A binder for this ankyrin repeat domain-containing protein from Shewanella faces mixed chemistry. The site combines helices bearing basic, acidic and hydrophobic side chains with an acidic tail whose backbone offers hydrogen bonds. All structures and binding outcomes here are computed predictions, not measurements.

Target sequence: MNLQLKALKAIYDKKPHLVAKYISAGLTGNLLNFKDGVLLRAAITSNQPEIAKAILNAGANGFVLKGEAYAAAFKQNNPALIEIMRDWAERNPSELNTIPGLGRKLGLDSVESEV

Starting antibody Fv: VH: EVQLVESGGGLVQPGGSLRLSCAASGFTLSTFAMNWVRQAPGKGLEWVGEIKTKVKNYTTHYAESVKGRFTISRDDSKNSLYLQMNSLKTEDTAVYYCARAGVGISSSDSGDWGKPPWGQGTTVTVSS VL: DIVMTQTPLSLSVTPGQPASISCKSSQSLVARDGDTLLNWVLQKPGQSPQRLIYELSNRFSGVPDRFSGSGSGTDFTLKISRVEAEDVGVYYCMQNVRLHTFGQGTKLEIK

Numbering is sequential along each chain. Initially, light-chain Asp33, Asp35 and Glu55 face target Arg104 and Lys105, while heavy-chain Lys52 and Lys56 and light-chain Arg32 pair with the tail's acids. Each mutant is made from, and compared with, the template: the best design so far.

## Mutant 1: heavy-chain 105 and 107

Changing isoleucine 105 to arginine and serine 107 to glutamine seems not to matter for predicted binding. Arginine only grazes target Asn77, Pro79 and Ile82, as isoleucine does, and glutamine adds just marginal contact nearby. The template stays.

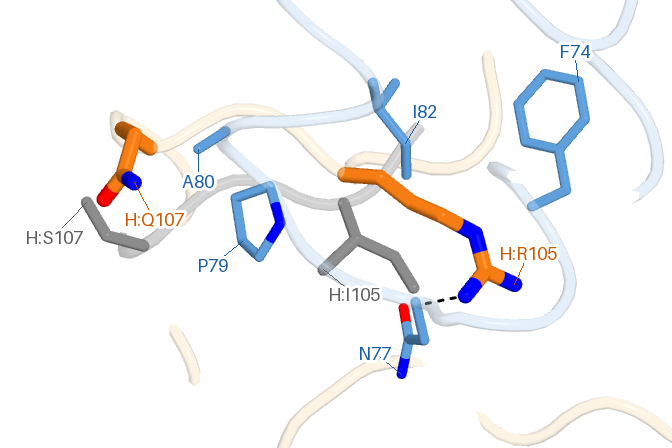
Heavy-chain isoleucine 105 to arginine and serine 107 to glutamine, with old side chains gray, new ones orange, and target Asn77, Pro79 and Ile82 blue. Each close-up shows one of several predicted models, with close polar atoms joined by dashes; only those that persist from model to model count as bonds in the text.

## Mutant 2: heavy-chain 31 and 33

With threonine 31 to leucine and alanine 33 to lysine, predicted recognition is poorer than the template's. Heavy-chain Thr31 hydrogen-bonds to target Arg86, and heavy-chain Ala33 makes a backbone bond with target Gly107. Lost bonding or crowding could be responsible, but the mutant cannot be placed reliably, and neither change is tested alone.

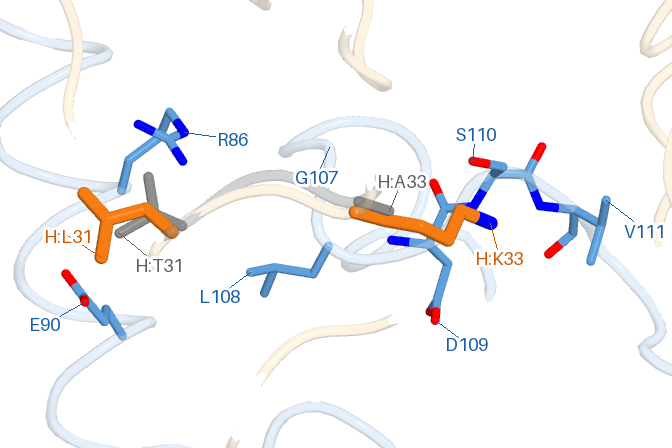
Heavy-chain threonine 31 to leucine and alanine 33 to lysine, overlaid on the template's pose near target Arg86 and Gly107.

## Mutant 3: heavy-chain 32

Incorporating phenylalanine 32 to tyrosine is not expected to alter affinity. Both rings rest against target Arg86, and losing contact with target Gly107 apparently costs little.

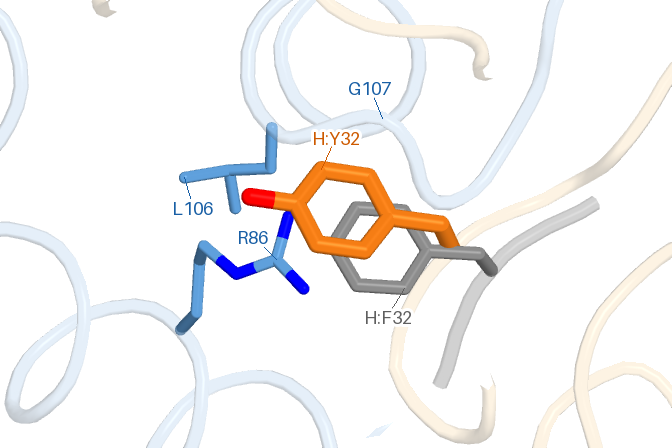
Heavy-chain phenylalanine 32 to tyrosine, beside target Arg86 and Gly107.

## Mutant 4: light-chain 97

The valine 97 to alanine mutant is predicted to bind on par with the template. Valine bonds to target Glu112 and Ser113 through its backbone, which alanine could also do, although the mutant's pose is uncertain.

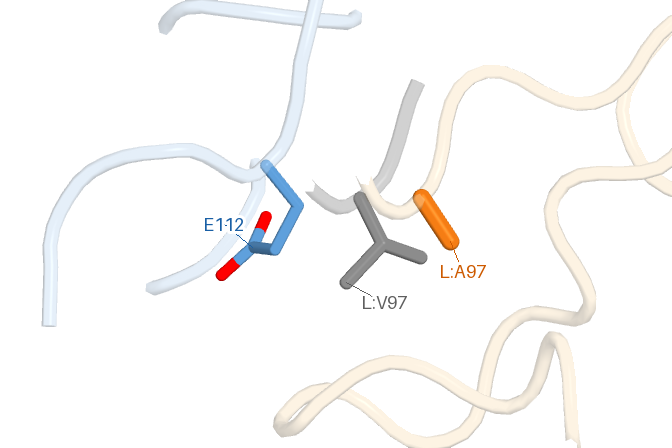
Light-chain valine 97 to alanine, beside target Glu112.

## Mutant 5: heavy-chain 103

When it comes to valine 103 to isoleucine, modelled binding stays about where it is. Both residues lie against target Lys105 and bond to its backbone, so the extra carbon seems to add little.

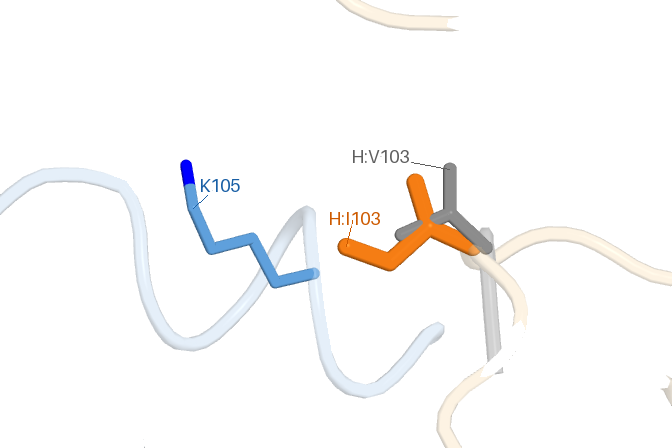
Heavy-chain valine 103 to isoleucine, beside target Lys105.

## Mutant 6: heavy-chain 52

With lysine 52 to arginine, computed affinity roughly matches the template's. Lysine forms salt bridges with target Asp109 and Glu114; arginine keeps the second and still touches the first. Either positive side chain appears to serve.

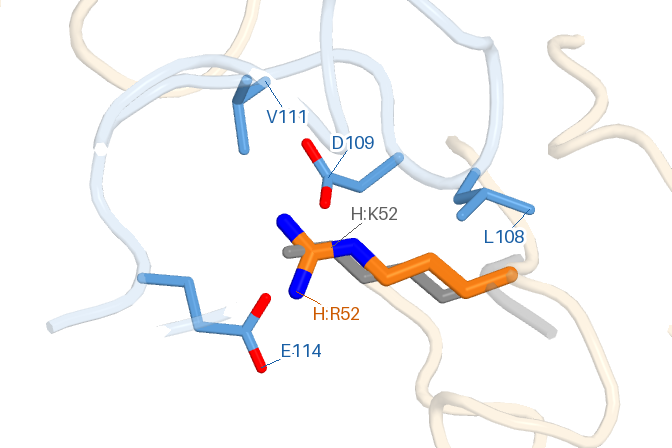
Heavy-chain lysine 52 to arginine, near target Asp109 and Glu114.

## Mutant 7: heavy-chain 31 and light-chain 97

Changing heavy-chain threonine 31 to serine and light-chain valine 97 to lysine seems to help predicted binding. Serine trades threonine's hydrogen bonds with target Arg86 for one with target Glu90. Lysine keeps the backbone bonds to target Glu112 and Ser113, and its charge may suit the acidic tail, though no salt bridge appears. Neither change can be credited alone, and both enter the template.

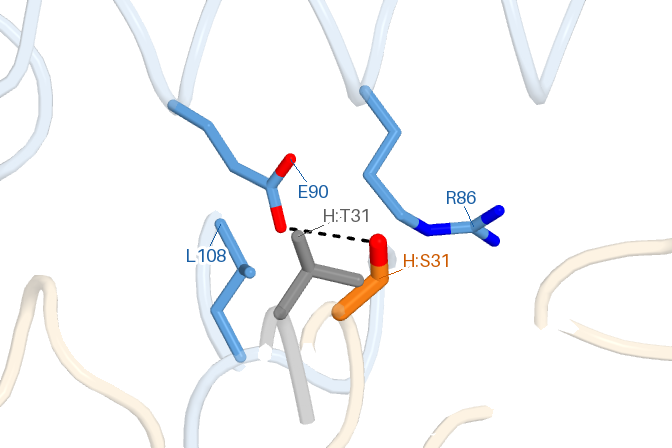
Heavy-chain threonine 31 to serine, near target Arg86 and Glu90.

## Mutant 8: heavy-chain 30

In the serine 30 to aspartate mutant, modelled recognition is poorer than the template's. Serine just reaches target Glu90, so an acid here might be repelled, but there is no dependable structure to support this.

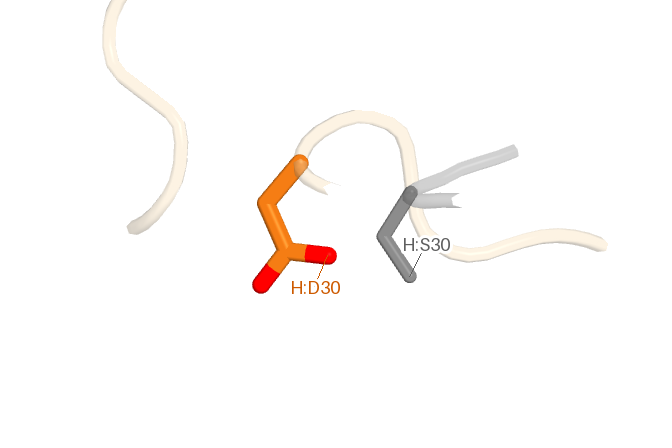
Heavy-chain serine 30 to aspartate, with no target residue close enough to draw.

## Mutant 9: heavy-chain 56

Incorporating lysine 56 to tyrosine is predicted to boost affinity greatly. Lysine hydrogen-bonds to target Asn97 and forms a salt bridge with target Asp109. Tyrosine gives up both bonds and settles against target Leu96, Leu108 and Asp109. Covering the leucines with a ring probably outweighs polar bonds for which water competes. The tyrosine is carried forward.

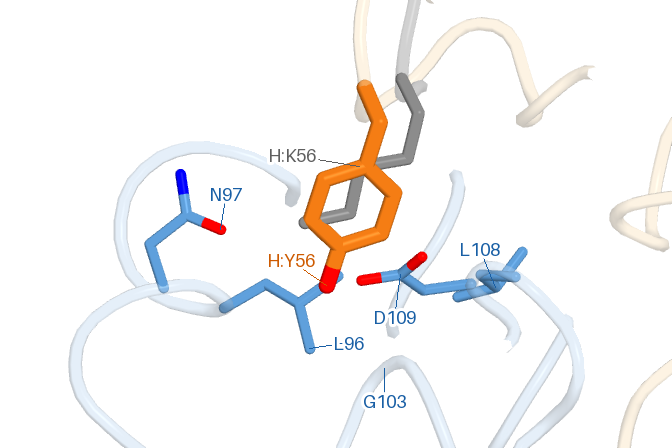
Heavy-chain lysine 56 to tyrosine, among target Leu96, Asn97, Leu108 and Asp109.

## Mutant 10: light-chain 32

The arginine 32 to histidine mutant is expected to bind about as well as the template. The salt bridge to target Glu112 disappears, but histidine keeps the backbone hydrogen bond and leans on that glutamate, perhaps compensating. Arginine stays.

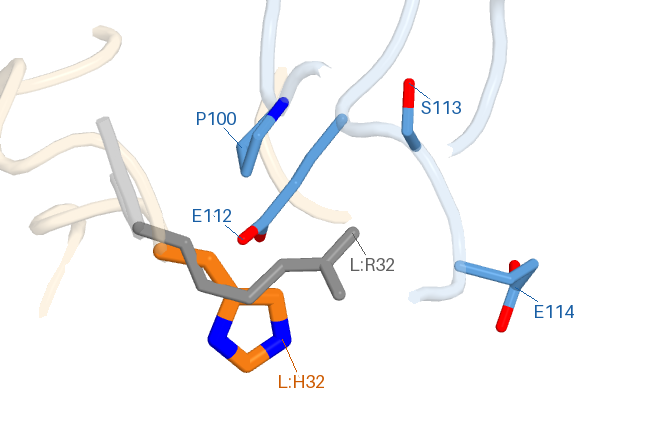
Light-chain arginine 32 to histidine, near target Glu112 and Ser113.

## Mutant 11: heavy-chain 53 and light-chain 99

For heavy-chain threonine 53 to tryptophan with light-chain leucine 99 to asparagine, predicted binding gets worse. Threonine's hydroxyl bonds to the backbone of target Leu108. Tryptophan bonds through its own backbone instead and reaches target Ala89 and Glu90, while heavy-chain Phe32 and Val55 each lose a contact, suggesting that its bulk disturbs its neighbours. Asparagine, like leucine, only brushes target Val111, but may share responsibility.

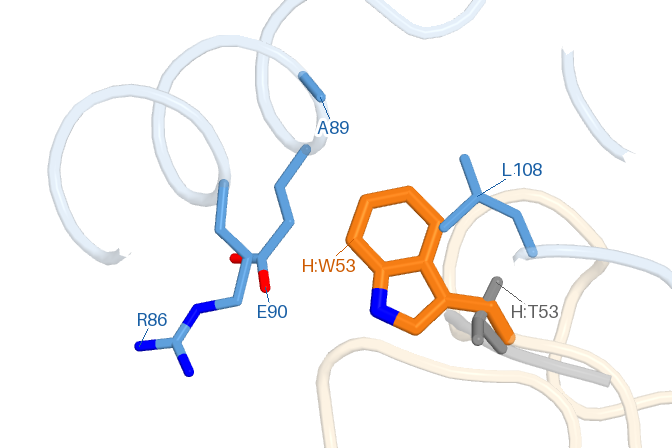
Heavy-chain threonine 53 to tryptophan, near target Ala89, Glu90 and Leu108, with the template overlaid on the new pose.

## Mutant 12: light-chain 33

With aspartate 33 to lysine, computed affinity falls below the template's. Contact with target Pro100 remains, but the salt bridge to target Arg104 is lost, as are the bonds from light-chain Arg32 to target Glu112. A positive charge probably suits this basic patch poorly.

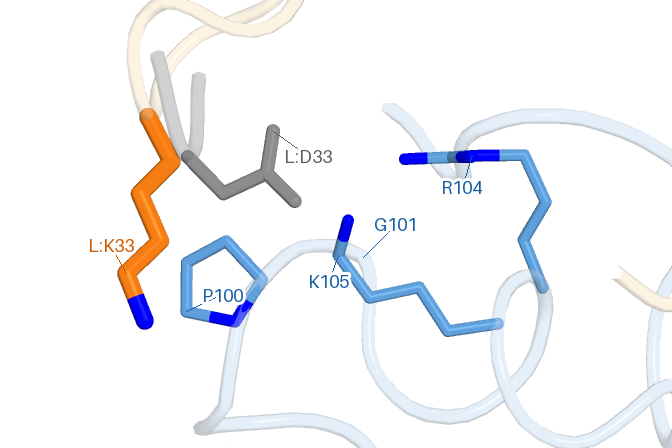
Light-chain aspartate 33 to lysine, near target Pro100, Arg104 and Lys105.

## Mutant 13: heavy-chain 102

Changing glycine 102 to histidine seems to help modelled binding. Both residues only skim target Arg104 and Gly107, so direct contact does not explain the gain. However, heavy-chain Ala101 now meets target Gly107, heavy-chain Val103 meets target Leu106, and heavy-chain Gly104 bonds to the backbone of target Lys105. Replacing flexible glycine may settle the loop into a better-fitting shape. Histidine joins the template.

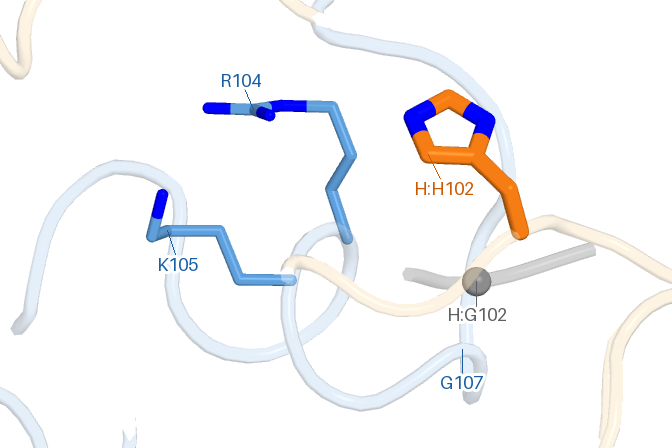
Heavy-chain glycine 102 to histidine, near target Arg104, Lys105 and Gly107.

## Mutant 14: light-chain 100

In the histidine 100 to threonine mutant, predicted recognition about equals the template's. Threonine loses histidine's hydrogen bond to target Ser110 and scarcely reaches target Val111. Gains elsewhere, including a bond from light-chain Arg32 to target Ser113, may offset this. The template is unchanged.

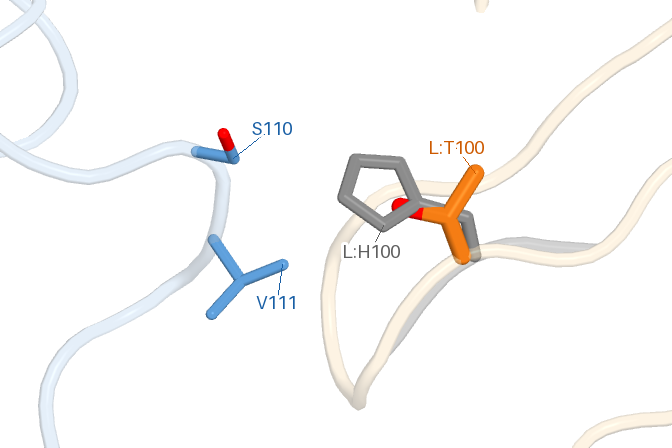
Light-chain histidine 100 to threonine, beside target Ser110 and Val111.

## Mutant 15: heavy-chain 102 and 105

Incorporating histidine 102 to glycine and isoleucine 105 to glycine is expected to reduce affinity. In this template, isoleucine nestles against target Phe74, Asn77, Pro79 and Ile82, contacts that glycine almost entirely forfeits. That plausibly hurts, but undoing the histidine could itself explain the decline.

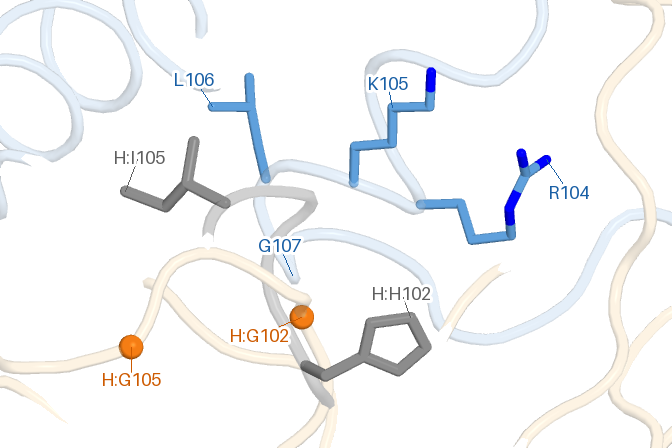
Heavy-chain histidine 102 and isoleucine 105 to glycine, with target Arg104 through Gly107 and the template overlaid on the new pose.

## Mutant 16: heavy-chain 31 and 56

The mutant combining serine 31 to aspartate with tyrosine 56 to glycine is predicted to bind more weakly than the template. Aspartate swaps the bond to target Glu90 for a salt bridge with target Arg86, glycine keeps none of the ring's contacts, and the binder shifts position. Losing tyrosine is the likelier cause, though the effects are not separated.

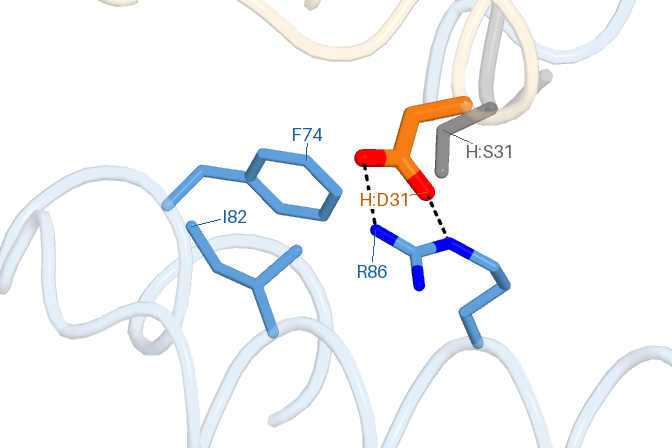
Heavy-chain serine 31 to aspartate, near target Phe74 and Arg86, with the template overlaid on the new pose.

## The resulting design

Mutant 13 is the best overall, with far better predicted binding than the start and a confidently modelled interface. It carries heavy-chain Ser31, Tyr56 and His102, plus light-chain Lys97.

Its sequence: VH: EVQLVESGGGLVQPGGSLRLSCAASGFTLSSFAMNWVRQAPGKGLEWVGEIKTKVYNYTTHYAESVKGRFTISRDDSKNSLYLQMNSLKTEDTAVYYCARAHVGISSSDSGDWGKPPWGQGTTVTVSS VL: DIVMTQTPLSLSVTPGQPASISCKSSQSLVARDGDTLLNWVLQKPGQSPQRLIYELSNRFSGVPDRFSGSGSGTDFTLKISRVEAEDVGVYYCMQNKRLHTFGQGTKLEIK

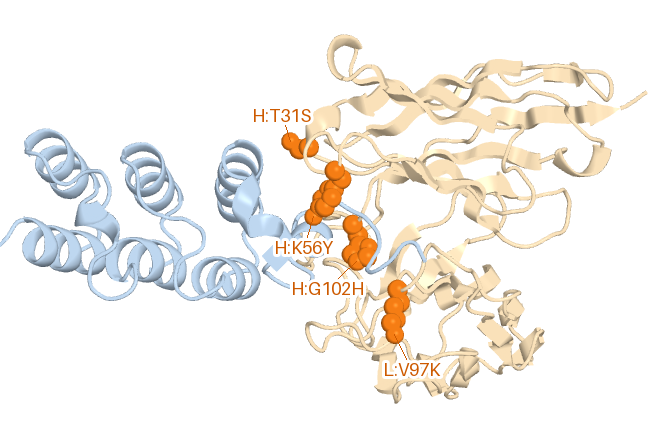
The whole complex, with the target pale blue, the binder pale orange and side chains that differ from the start as orange spheres.

## What this target wants

The predictions most clearly favor tyrosine at heavy-chain 56, where its ring covers target Leu96 and Leu108. They also prefer histidine to glycine at heavy-chain 102, probably for loop shape, with hydrophobic Ile105 in the same loop meeting target Phe74 and Ile82. Heavy-chain Ser31 and light-chain Lys97 are favored as a pair.

Around these positions, the favored design largely matches charge. Acids at light-chain 33, 35 and 55 face target Arg104 and Lys105, while a base at heavy-chain 52 faces the acidic tail. Light-chain residues 96 to 99 hold that tail's backbone with hydrogen bonds.

The predictions argue against lysine at light-chain 33 and aspartate at heavy-chain 30, each near a like charge on the target. More tentatively, because the evidence comes from paired changes, they discourage bulky side chains at heavy-chain 33 and 53, and glycine at heavy-chain 56 and 105.